# Reshaping a Nanobody's Contacts with the Mitomycin Resistance Protein

The target is the mitomycin resistance protein, a bacterial protein.

Target sequence: MATETRQLGDLISVGPAMLRDFEMLGIRSVVQLAEQDPRRMFERLGRKRGQRQDPCVLDTFCAAVAQARNPRLPPEQCQWWYWSRKRKSAK

Starting nanobody sequence: QVQLVESGGGLVQAGDSLRLACAASGITLYHYAVGWFRQAPGKEREYIARIRAGSDTTYYADSVKGRYTISRDNAKNTAYLQMNSLKPEDTANYYCAAASFGLDKGSYHGIDYWGQGTQVTVSS

Predicted complex (target, then binder):
């Protein structure tokens, strides 16, 4: 088989809106995304947009980064609501 | 290619009911939060209803609460907005929207796809 390379848009929970966020953050590849800290991404996006973003954005960043780090991530963890529940229960 | 196509708009009288449909292709609508927005001439677009991805959890704006019901038919890959007890002030262009994450605030920023809109006109 040829070398397998995912694009950012191939990730579950990553649609056009999230791709625009990645563009704003300077993240252009799955390899770059795998190196990111979702909380720092969320904070940086808020600074670039001049306001704190919806916490669901952080949950989606978590799902995206986890997928970037593990191509075989269990399907449940690819969904933003898995991370939403995890965030809420950690309080 | 992703498309959201609204239908079911029209001219009705005050007190009537209408059911709007938002048929999706290119995505599995169950995996998206689906929101309904409306925009009357000269006004800002208003976020009026939402159904969460993967659940039956809903939200309604105060202006429509108790009169509108959002639902989803997964077999038809279609979301619906049942509008009862319509008033002239409900006259607007109605848009469905899909977001791969939640629409808790209804932010335009987080919306992946929009429909083209369907006009609802309520005469007195």
């Amino acid at each position: 088989m040829a070398t397998e390379t995912r694009q950012l848009g191939d990730l579950i929970s990553v649609g056009p809106a999230m791709l625009r966020d990645f563009e704003m953050l300077g993240i252009r590849s799955v390899v770059q995304l795998a190196e990111q800290d979702p909380r720092r991404m969320f904070e940086r996006l808020g600074r670039k947009r001049g306001q704190r973003q919806d916490p669901c954005v952080l949950d989606t960043f978590c799902a995206a980064v986890a997928q970037a780090r593990n191509p075989r991530l269990p399907p449940e963890q690819c969904q933003w609501w898995y991370w939403s529940r995890k965030r809420k229960s950690a309080k | 290619q992703v498309q959201l196509v609204e239908s079911g708009g029209g001219l009705v009288q005050a007190g009537d009911s209408l059911r709007l449909a938002c048929a999706a292709s290119g995505i599995t609508l169950y995996h998206y939060a689906v929101g309904w927005f409306r925009q009357a001439p000269g006004k800002e677009r208003e976020y009026i209803a939402r159904i969460r991805a993967g659940s039956d959890t809903t939200y309604y704006a105060d202006s429509v609460k108790g009169r509108y019901t959002i639902s989803r038919d997964n077999a038809k890959n279609t979301a619906y907005l049942q509008m009862n007890s319509l008033k002239p002030e409900d006259t607007a262009n109605y848009y469905c929207a899909a977001a791969s994450f939640g629409l808790d605030k209804g932010s335009y920023h987080g919306i992946d796809y929009w429909g083209q809109g369907t006009q609802v006109t309520v005469s007195s």

Everything here is computed rather than measured: the structures are predictions, and each verdict on binding reflects how a structure prediction model judged the interface.

## CDR2 and CDR3

What happens if the binder's CDR2 takes on a positive charge through Ala53Arg while its CDR3 takes on a negative one through Gly110Asp? (Residues are counted straight along each chain.)

The double mutant is expected to be a weaker binder than the parent sequence, so neither change is kept. Ala53 is small and uncharged, and Gly110 has no side chain at all, so both positions gain bulk as well as charge. The model settles on no reliable placement for either version, so the contacts cannot say why the mutant falls behind, or which change matters more.

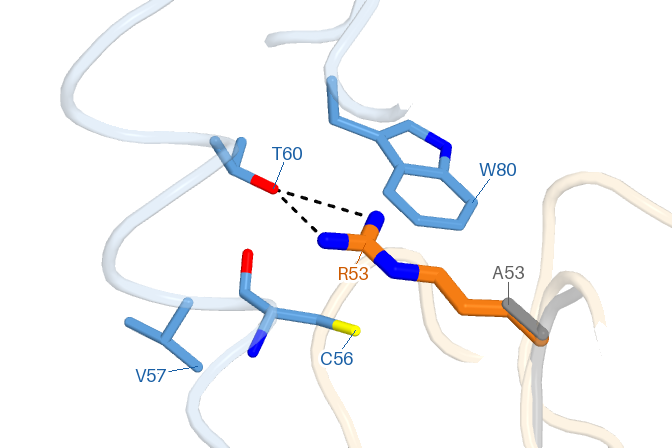
Close-up of Ala53Arg, with the old side chain in gray, the new one in orange and target residues Cys56, Val57, Thr60 and Trp80 in blue. Here and below, any dashes link polar atoms that lie close in one sampled model; some don't hold up in repeat predictions, and the text doesn't count them.

Can the far end of CDR3 do with less bulk, through Ile111Ser and Tyr113Leu together?

This mutant scores below the parent sequence, which stays unchanged. Ile111Ser swaps a greasy side chain for a small polar one, and Tyr113Leu gives up an aromatic ring and its hydroxyl group. Neither residue has a dependable set of target contacts before or after, so the reason stays open, and the two changes cannot be separated.

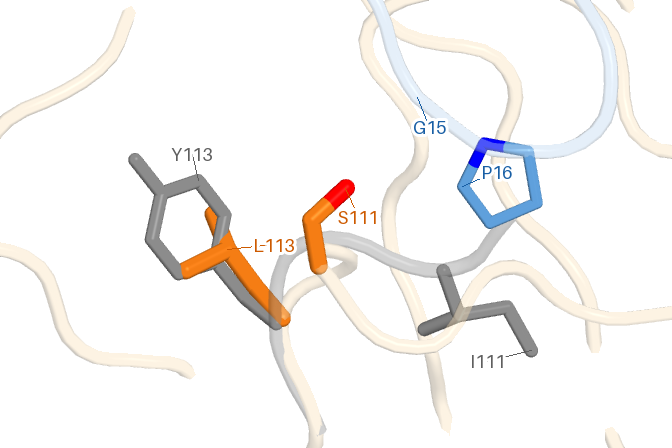
Close-up of Ile111Ser and Tyr113Leu, with target residues Gly15 and Pro16.

What does a negative charge do at position 109 of the binder's CDR3, where His109Asp is the only change?

It is expected to hurt binding, and histidine stays. Here the effect belongs to one substitution: a ring that can be neutral or positively charged gives way to a shorter, acidic side chain. Still, with no trustworthy pose on either side of the comparison, the model does not show which target residue, if any, objects to the acid.

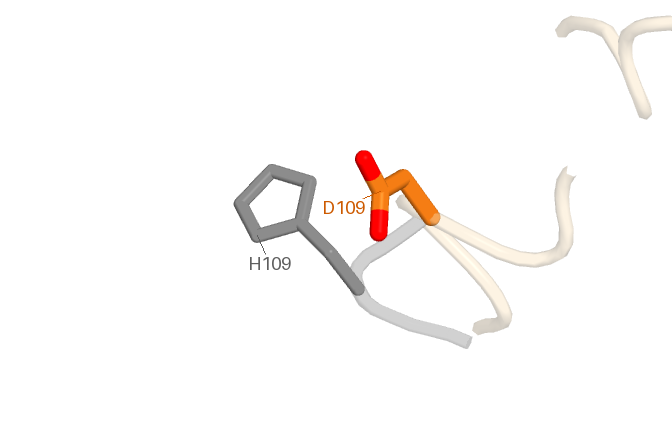
Close-up of His109Asp, where no target residue lies close enough to be drawn.

Does CDR3 gain from a side chain at position 102 and a slight trim at position 111, through Gly102Thr with Ile111Val?

The pair is less likely to bind, by the model, than the parent sequence, and both changes are dropped. Ile111Val is mild, removing a little bulk from a greasy side chain. Gly102Thr is the larger step, since it puts a branched, polar side chain where there was none. That contrast does not prove threonine is to blame, and no contacts are defined well enough to settle it.

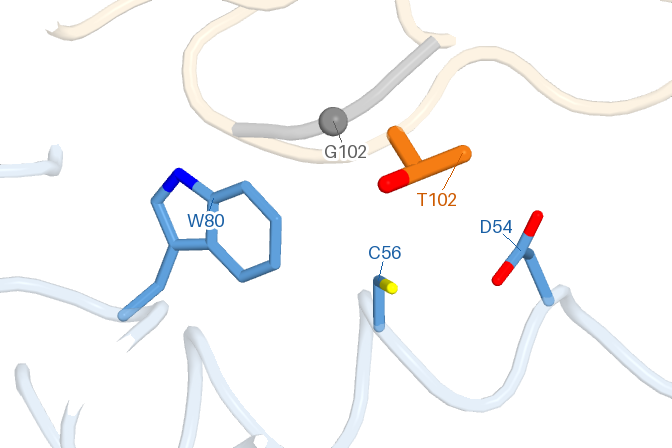
Close-up of Gly102Thr, with target residues Asp54, Cys56 and Trp80.

What if three positions change at once: Ala53Asn in CDR2, with Ser100Asn and Asp112Leu in CDR3?

The triple mutant is expected to have reduced affinity, and the parent sequence carries on as it was. The two asparagines add polar bulk, while Asp112Leu replaces a negative charge with a greasy side chain. None of the three positions has a confidently placed contact in either version, so the drop can be neither explained nor assigned to one of them.

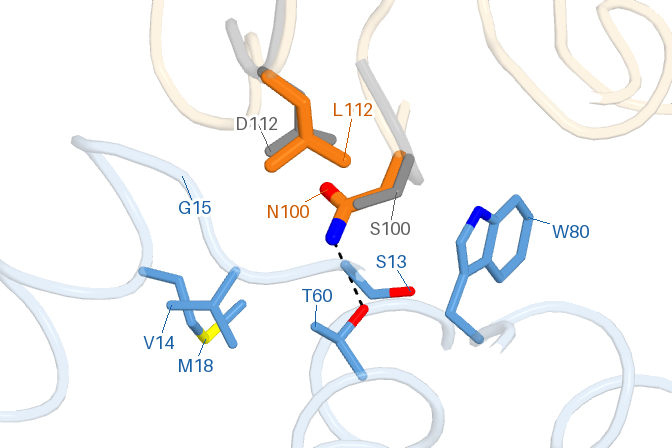
Close-up of Ser100Asn and Asp112Leu, with target residues Ser13, Val14, Gly15, Met18, Thr60 and Trp80.

## CDR3 from position 101 to 111, and CDR1

How does CDR3 respond to Phe101Tyr, Asp104Asn and Ile111Val made together?

This mutant is expected to be a stronger binder, and all three changes carry forward into the parent sequence. The model now commits to a pose. In it, the binder's Tyr101 lies against the target's Ala17, Met18, Val57, Thr60 and Phe61, and also contacts and hydrogen-bonds to Asp21. Asn104 hydrogen-bonds to the target's Asp54, while Val111 only grazes Ala17 and Arg20. One plausible factor is that neutral asparagine suits the acidic Asp54 better than another acid would, but the three changes arrive together and none can claim the gain.

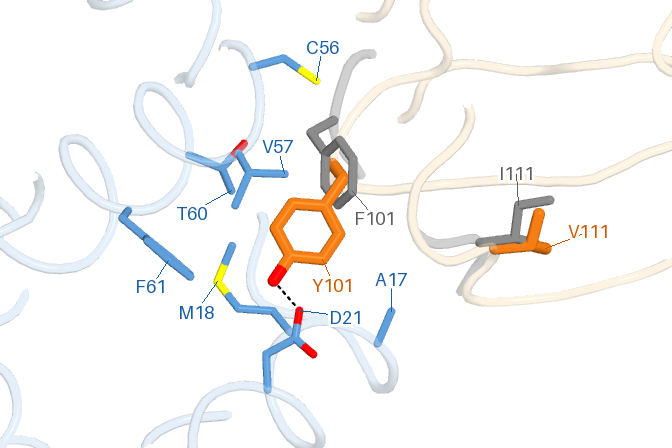
Close-up of Phe101Tyr and Ile111Val, with target residues Ala17, Met18, Asp21, Cys56, Val57, Thr60 and Phe61.

Can leucine stand in for tyrosine in two loops at once, through Tyr30Leu in CDR1 and Tyr101Leu in CDR3?

The double mutant scores far below the parent sequence, so both tyrosines stay. Tyr30 has only a light touch on the target's Trp81, whereas Tyr101 has broad packing and the hydrogen bond to Asp21. The confident pose disappears in the mutant. Leucine is greasy but cannot make a side-chain hydrogen bond, which probably contributes, though the paired change leaves the blame shared.

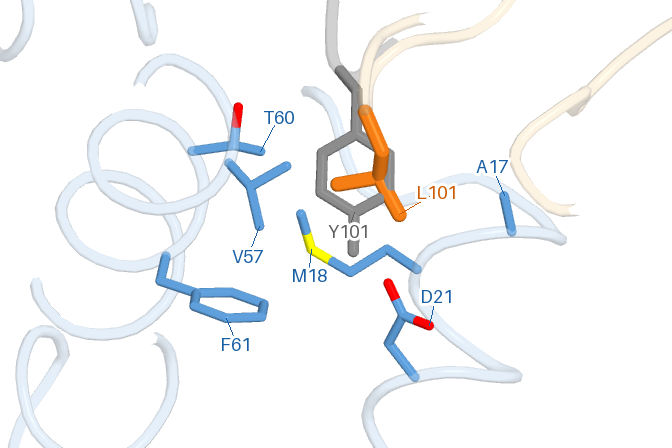
Close-up of Tyr101Leu, with target residues Ala17, Met18, Asp21, Val57, Thr60 and Phe61.

What remains if CDR3 loses the side chain at position 101 altogether, through Tyr101Gly, while CDR1 takes His31Asn?

This mutant is far less likely to bind, by the model, and neither change is adopted. In the parent sequence, His31 brushes the target's Ser13, Gln79 and Trp81, while Tyr101 makes much fuller contact. Neither position keeps a reliable contact afterwards. Glycine has no side chain to replace what tyrosine provides, a likely part of the loss, although His31Asn may add to it.

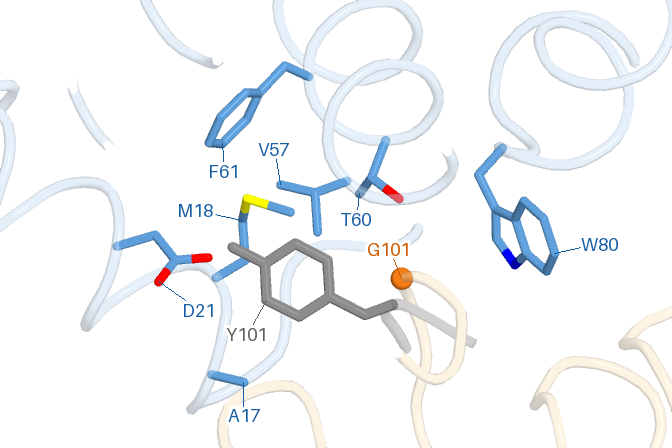
Close-up of Tyr101Gly, with target residues Ala17, Met18, Asp21, Val57, Thr60, Phe61 and Trp80.

## The two ends of the CDR3 contact

What do two glycines in CDR3 give up or gain when they become larger, through Gly102Pro and Gly110Tyr?

The pair is expected to enhance affinity by a large margin, and both changes join the parent sequence. Gly102 has no lasting target contact and Gly110 merely skims Ala17. Afterwards, Pro102 rests against the target's Cys56 and Trp80, and Tyr110 against Val57. The backbone of the binder's Val111 also gains a hydrogen bond to Arg20. The added nonpolar and aromatic surface probably helps, but the model does not divide the credit between the two changes.

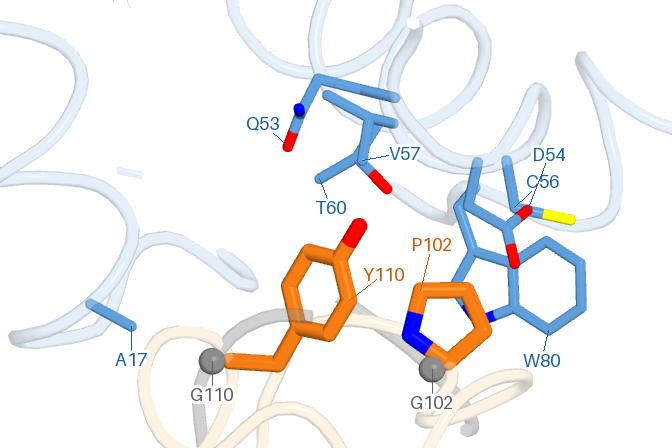
Close-up of Gly110Tyr and Gly102Pro, with target residues Ala17, Gln53, Asp54, Cys56, Val57, Thr60 and Trp80.

Is a greasy side chain or a small polar one the better fit at position 100 of CDR3, where Ser100Leu is the only change?

Leucine is expected to help, and it is carried forward. Ser100 packs against the target's Ser13 and hydrogen-bonds to the backbone of Gly15. Leu100 loses that bond but keeps the Ser13 contact and adds Val14. The trade suggests that nonpolar contact with Val14 is worth more here than the lost hydrogen bond.

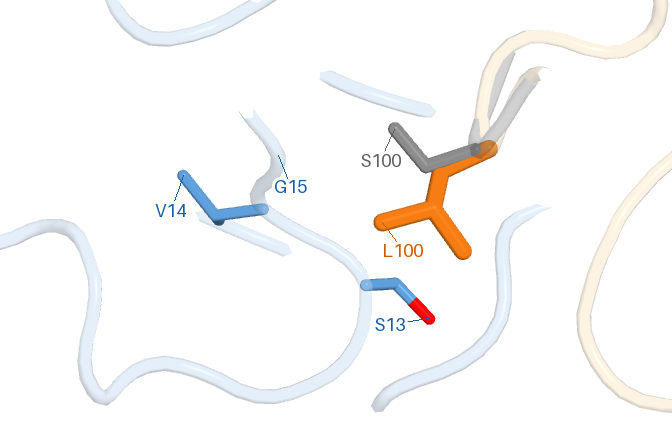
Close-up of Ser100Leu, with target residues Ser13, Val14 and Gly15.

Can another polar side chain do the work of histidine at position 109, through His109Gln alone?

The mutant scores below the parent sequence, so His109 remains. Histidine both packs on the target's Arg49 and hydrogen-bonds to it. Glutamine keeps the packing but not that bond, while the backbone at position 109 picks up a hydrogen bond to Arg20. Losing the side-chain bond to Arg49 may cost more than the new backbone bond returns.

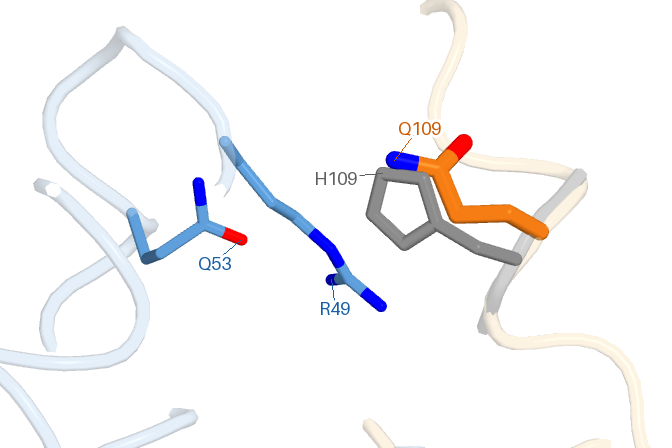
Close-up of His109Gln, with target residues Arg49 and Gln53.

What follows when three contact positions in CDR3 change together, through Pro102Tyr, Asn104Ile and Val111Gln?

The triple mutant is expected to be a far weaker binder, and the parent sequence is kept. Before the change, Pro102 packs on the target's Cys56 and Trp80, Asn104 hydrogen-bonds to Asp54, and the backbone of Val111 bonds to Arg20. The model holds none of these with confidence afterwards. Isoleucine's side chain cannot replace asparagine's hydrogen bond, which may be one cause among three that cannot be told apart.

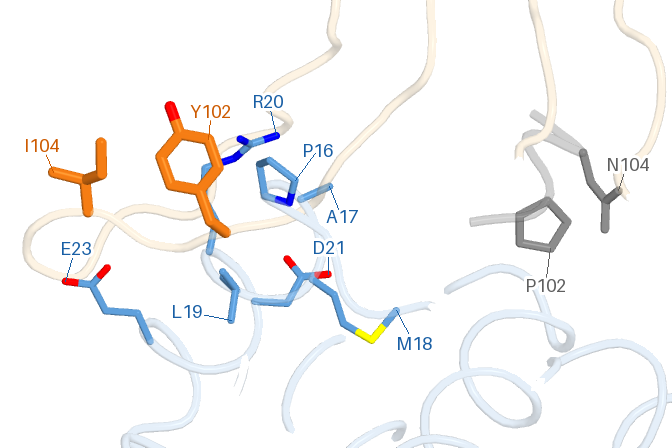
Close-up of Pro102Tyr and Asn104Ile, with target residues Pro16, Ala17, Met18, Leu19, Arg20, Asp21 and Glu23.

## CDR1 and CDR2 away from the contact

Do small adjustments matter at positions 34 and 57, through Val34Ile in CDR1 and Thr57Ser in CDR2?

The mutant scores level with the parent sequence, and neither change is taken up. Both are conservative: isoleucine is slightly larger than valine, and serine is slightly smaller than threonine. Neither position has a steady target contact before or after, which fits the flat result.

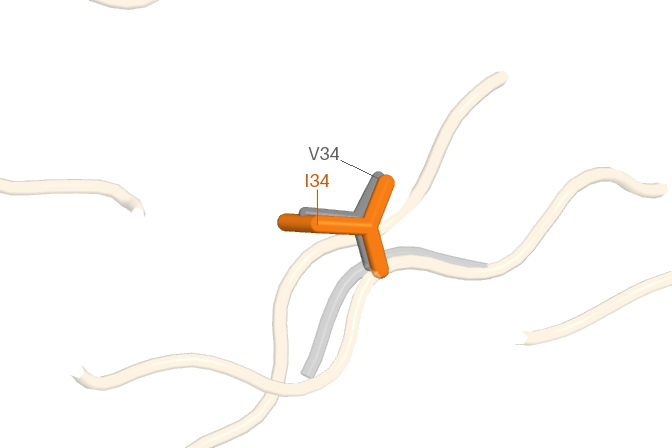
Close-up of Val34Ile, where no target residue lies close enough to be drawn.

## CDR3 against the target's helices

Would a larger aromatic side chain serve better at position 101, through Tyr101Trp alone?

It is expected to hurt badly, and tyrosine stays. Trp101 still packs on the target's Met18, Val57 and Thr60, but its contact with Ala17 and the hydrogen bond to Asp21 are gone. The backbone of Leu100 gains a bond to Trp80, evidently too little to compensate. Tryptophan keeps the aromatic character but lacks tyrosine's hydroxyl group, which may be why the swap fails in the model.

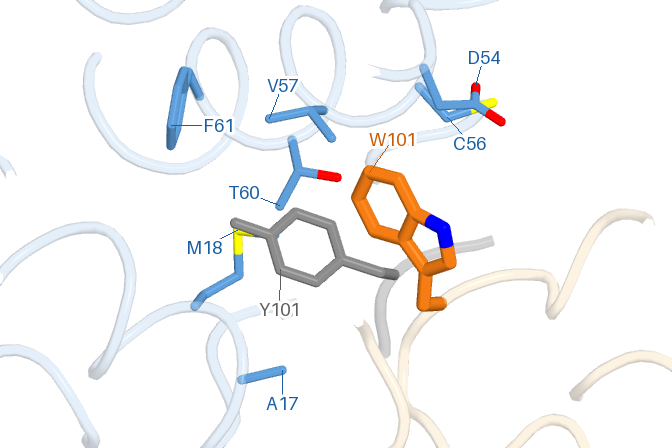
Close-up of Tyr101Trp, with target residues Ala17, Met18, Asp54, Cys56, Val57, Thr60 and Phe61.

How does CDR3 fare with a different set of nonpolar side chains, through Leu100Phe, Pro102Leu and Tyr110Ile?

This mutant scores far below the parent sequence, and all three changes are set aside. Leu100 packs on the target's Ser13 and Val14, Pro102 on Cys56 and Trp80, and Tyr110 on Val57 with a hydrogen bond to Gln53. None of these contacts survives in a confident pose. Isoleucine's side chain cannot make the Gln53 bond, a possible contributor, but the trio hides each change's own share.

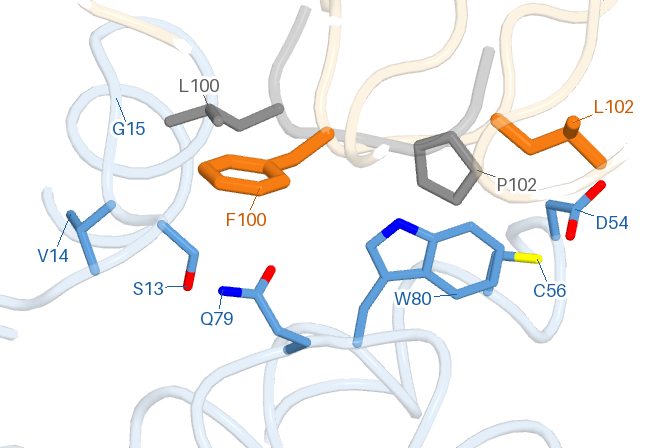
Close-up of Leu100Phe and Pro102Leu, with target residues Ser13, Val14, Gly15, Asp54, Cys56, Gln79 and Trp80.

Is a hydroxyl group enough at position 101 without the aromatic ring, through Tyr101Thr alone?

The mutant is expected to have far lower affinity, so Tyr101 is retained. Thr101 makes only faint contact with the target's Met18 and Thr60. Nearby residues adjust: His109 hydrogen-bonds to Gln53, and Tyr110 packs on Ala17 and bonds to Asp21. These gains do not rescue the score, probably because threonine is too small to replace tyrosine's packing.

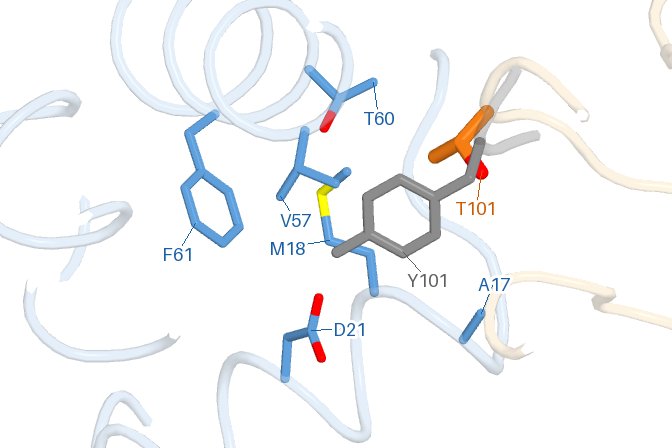
Close-up of Tyr101Thr, with target residues Ala17, Met18, Asp21, Val57, Thr60 and Phe61.

## The assembled interface

The best design is the parent sequence as it now stands, with Ser100Leu, Phe101Tyr, Gly102Pro, Asp104Asn, Gly110Tyr and Ile111Val. It is predicted to bind far better than the starting nanobody, with a confident interface.

Final nanobody sequence: QVQLVESGGGLVQAGDSLRLACAASGITLYHYAVGWFRQAPGKEREYIARIRAGSDTTYYADSVKGRYTISRDNAKNTAYLQMNSLKPEDTANYYCAAALYPLNKGSYHYVDYWGQGTQVTVSS

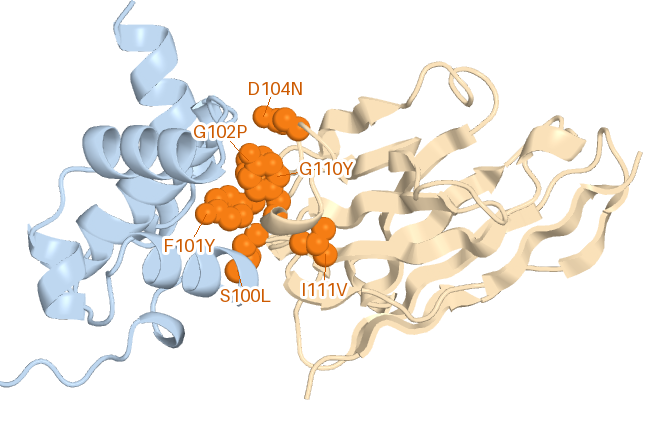
The whole final complex, with the target in pale blue, the binder in pale orange and the side chains that differ from the start shown as orange spheres.

## What this target wants from a binder

The predictions favor a CDR3 that carries most of the interface, with tyrosine at position 101 as its clearest requirement. That residue needs both an aromatic ring, to pack among the target's Ala17, Met18, Val57 and Thr60, and a hydroxyl group, in keeping with its bond to Asp21. Tryptophan and threonine each supply only one of these and fall far behind when tested alone; leucine and glycine also do badly, though in paired changes.

At position 100, leucine is favored over serine for its nonpolar contact with Ser13 and Val14. At 109, histidine facing Arg49 is favored over aspartate or glutamine, each tested alone.

Other preferences are less certain because the changes came in groups. Proline at 102 suits Cys56 and Trp80, tyrosine at 110 suits Val57 and Gln53, and neutral, polar asparagine at 104 suits Asp54. Position 111 is best kept as valine in the final setting, where its backbone bonds to Arg20, yet the same valine also appears in a losing pair.

Some original residues also deserve protection. In the final model, Asp112 hydrogen-bonds to the backbone of Ala17, Tyr113 packs on Pro16, and in CDR2 Arg52 and Ala53 lie against Trp80 and Trp81. Changes at 53, 112 and 113 appear only in weaker combinations, so caution is wiser than a firm rule. Positions 34 and 57, away from the contact, seem to tolerate conservative changes but offer no predicted gain.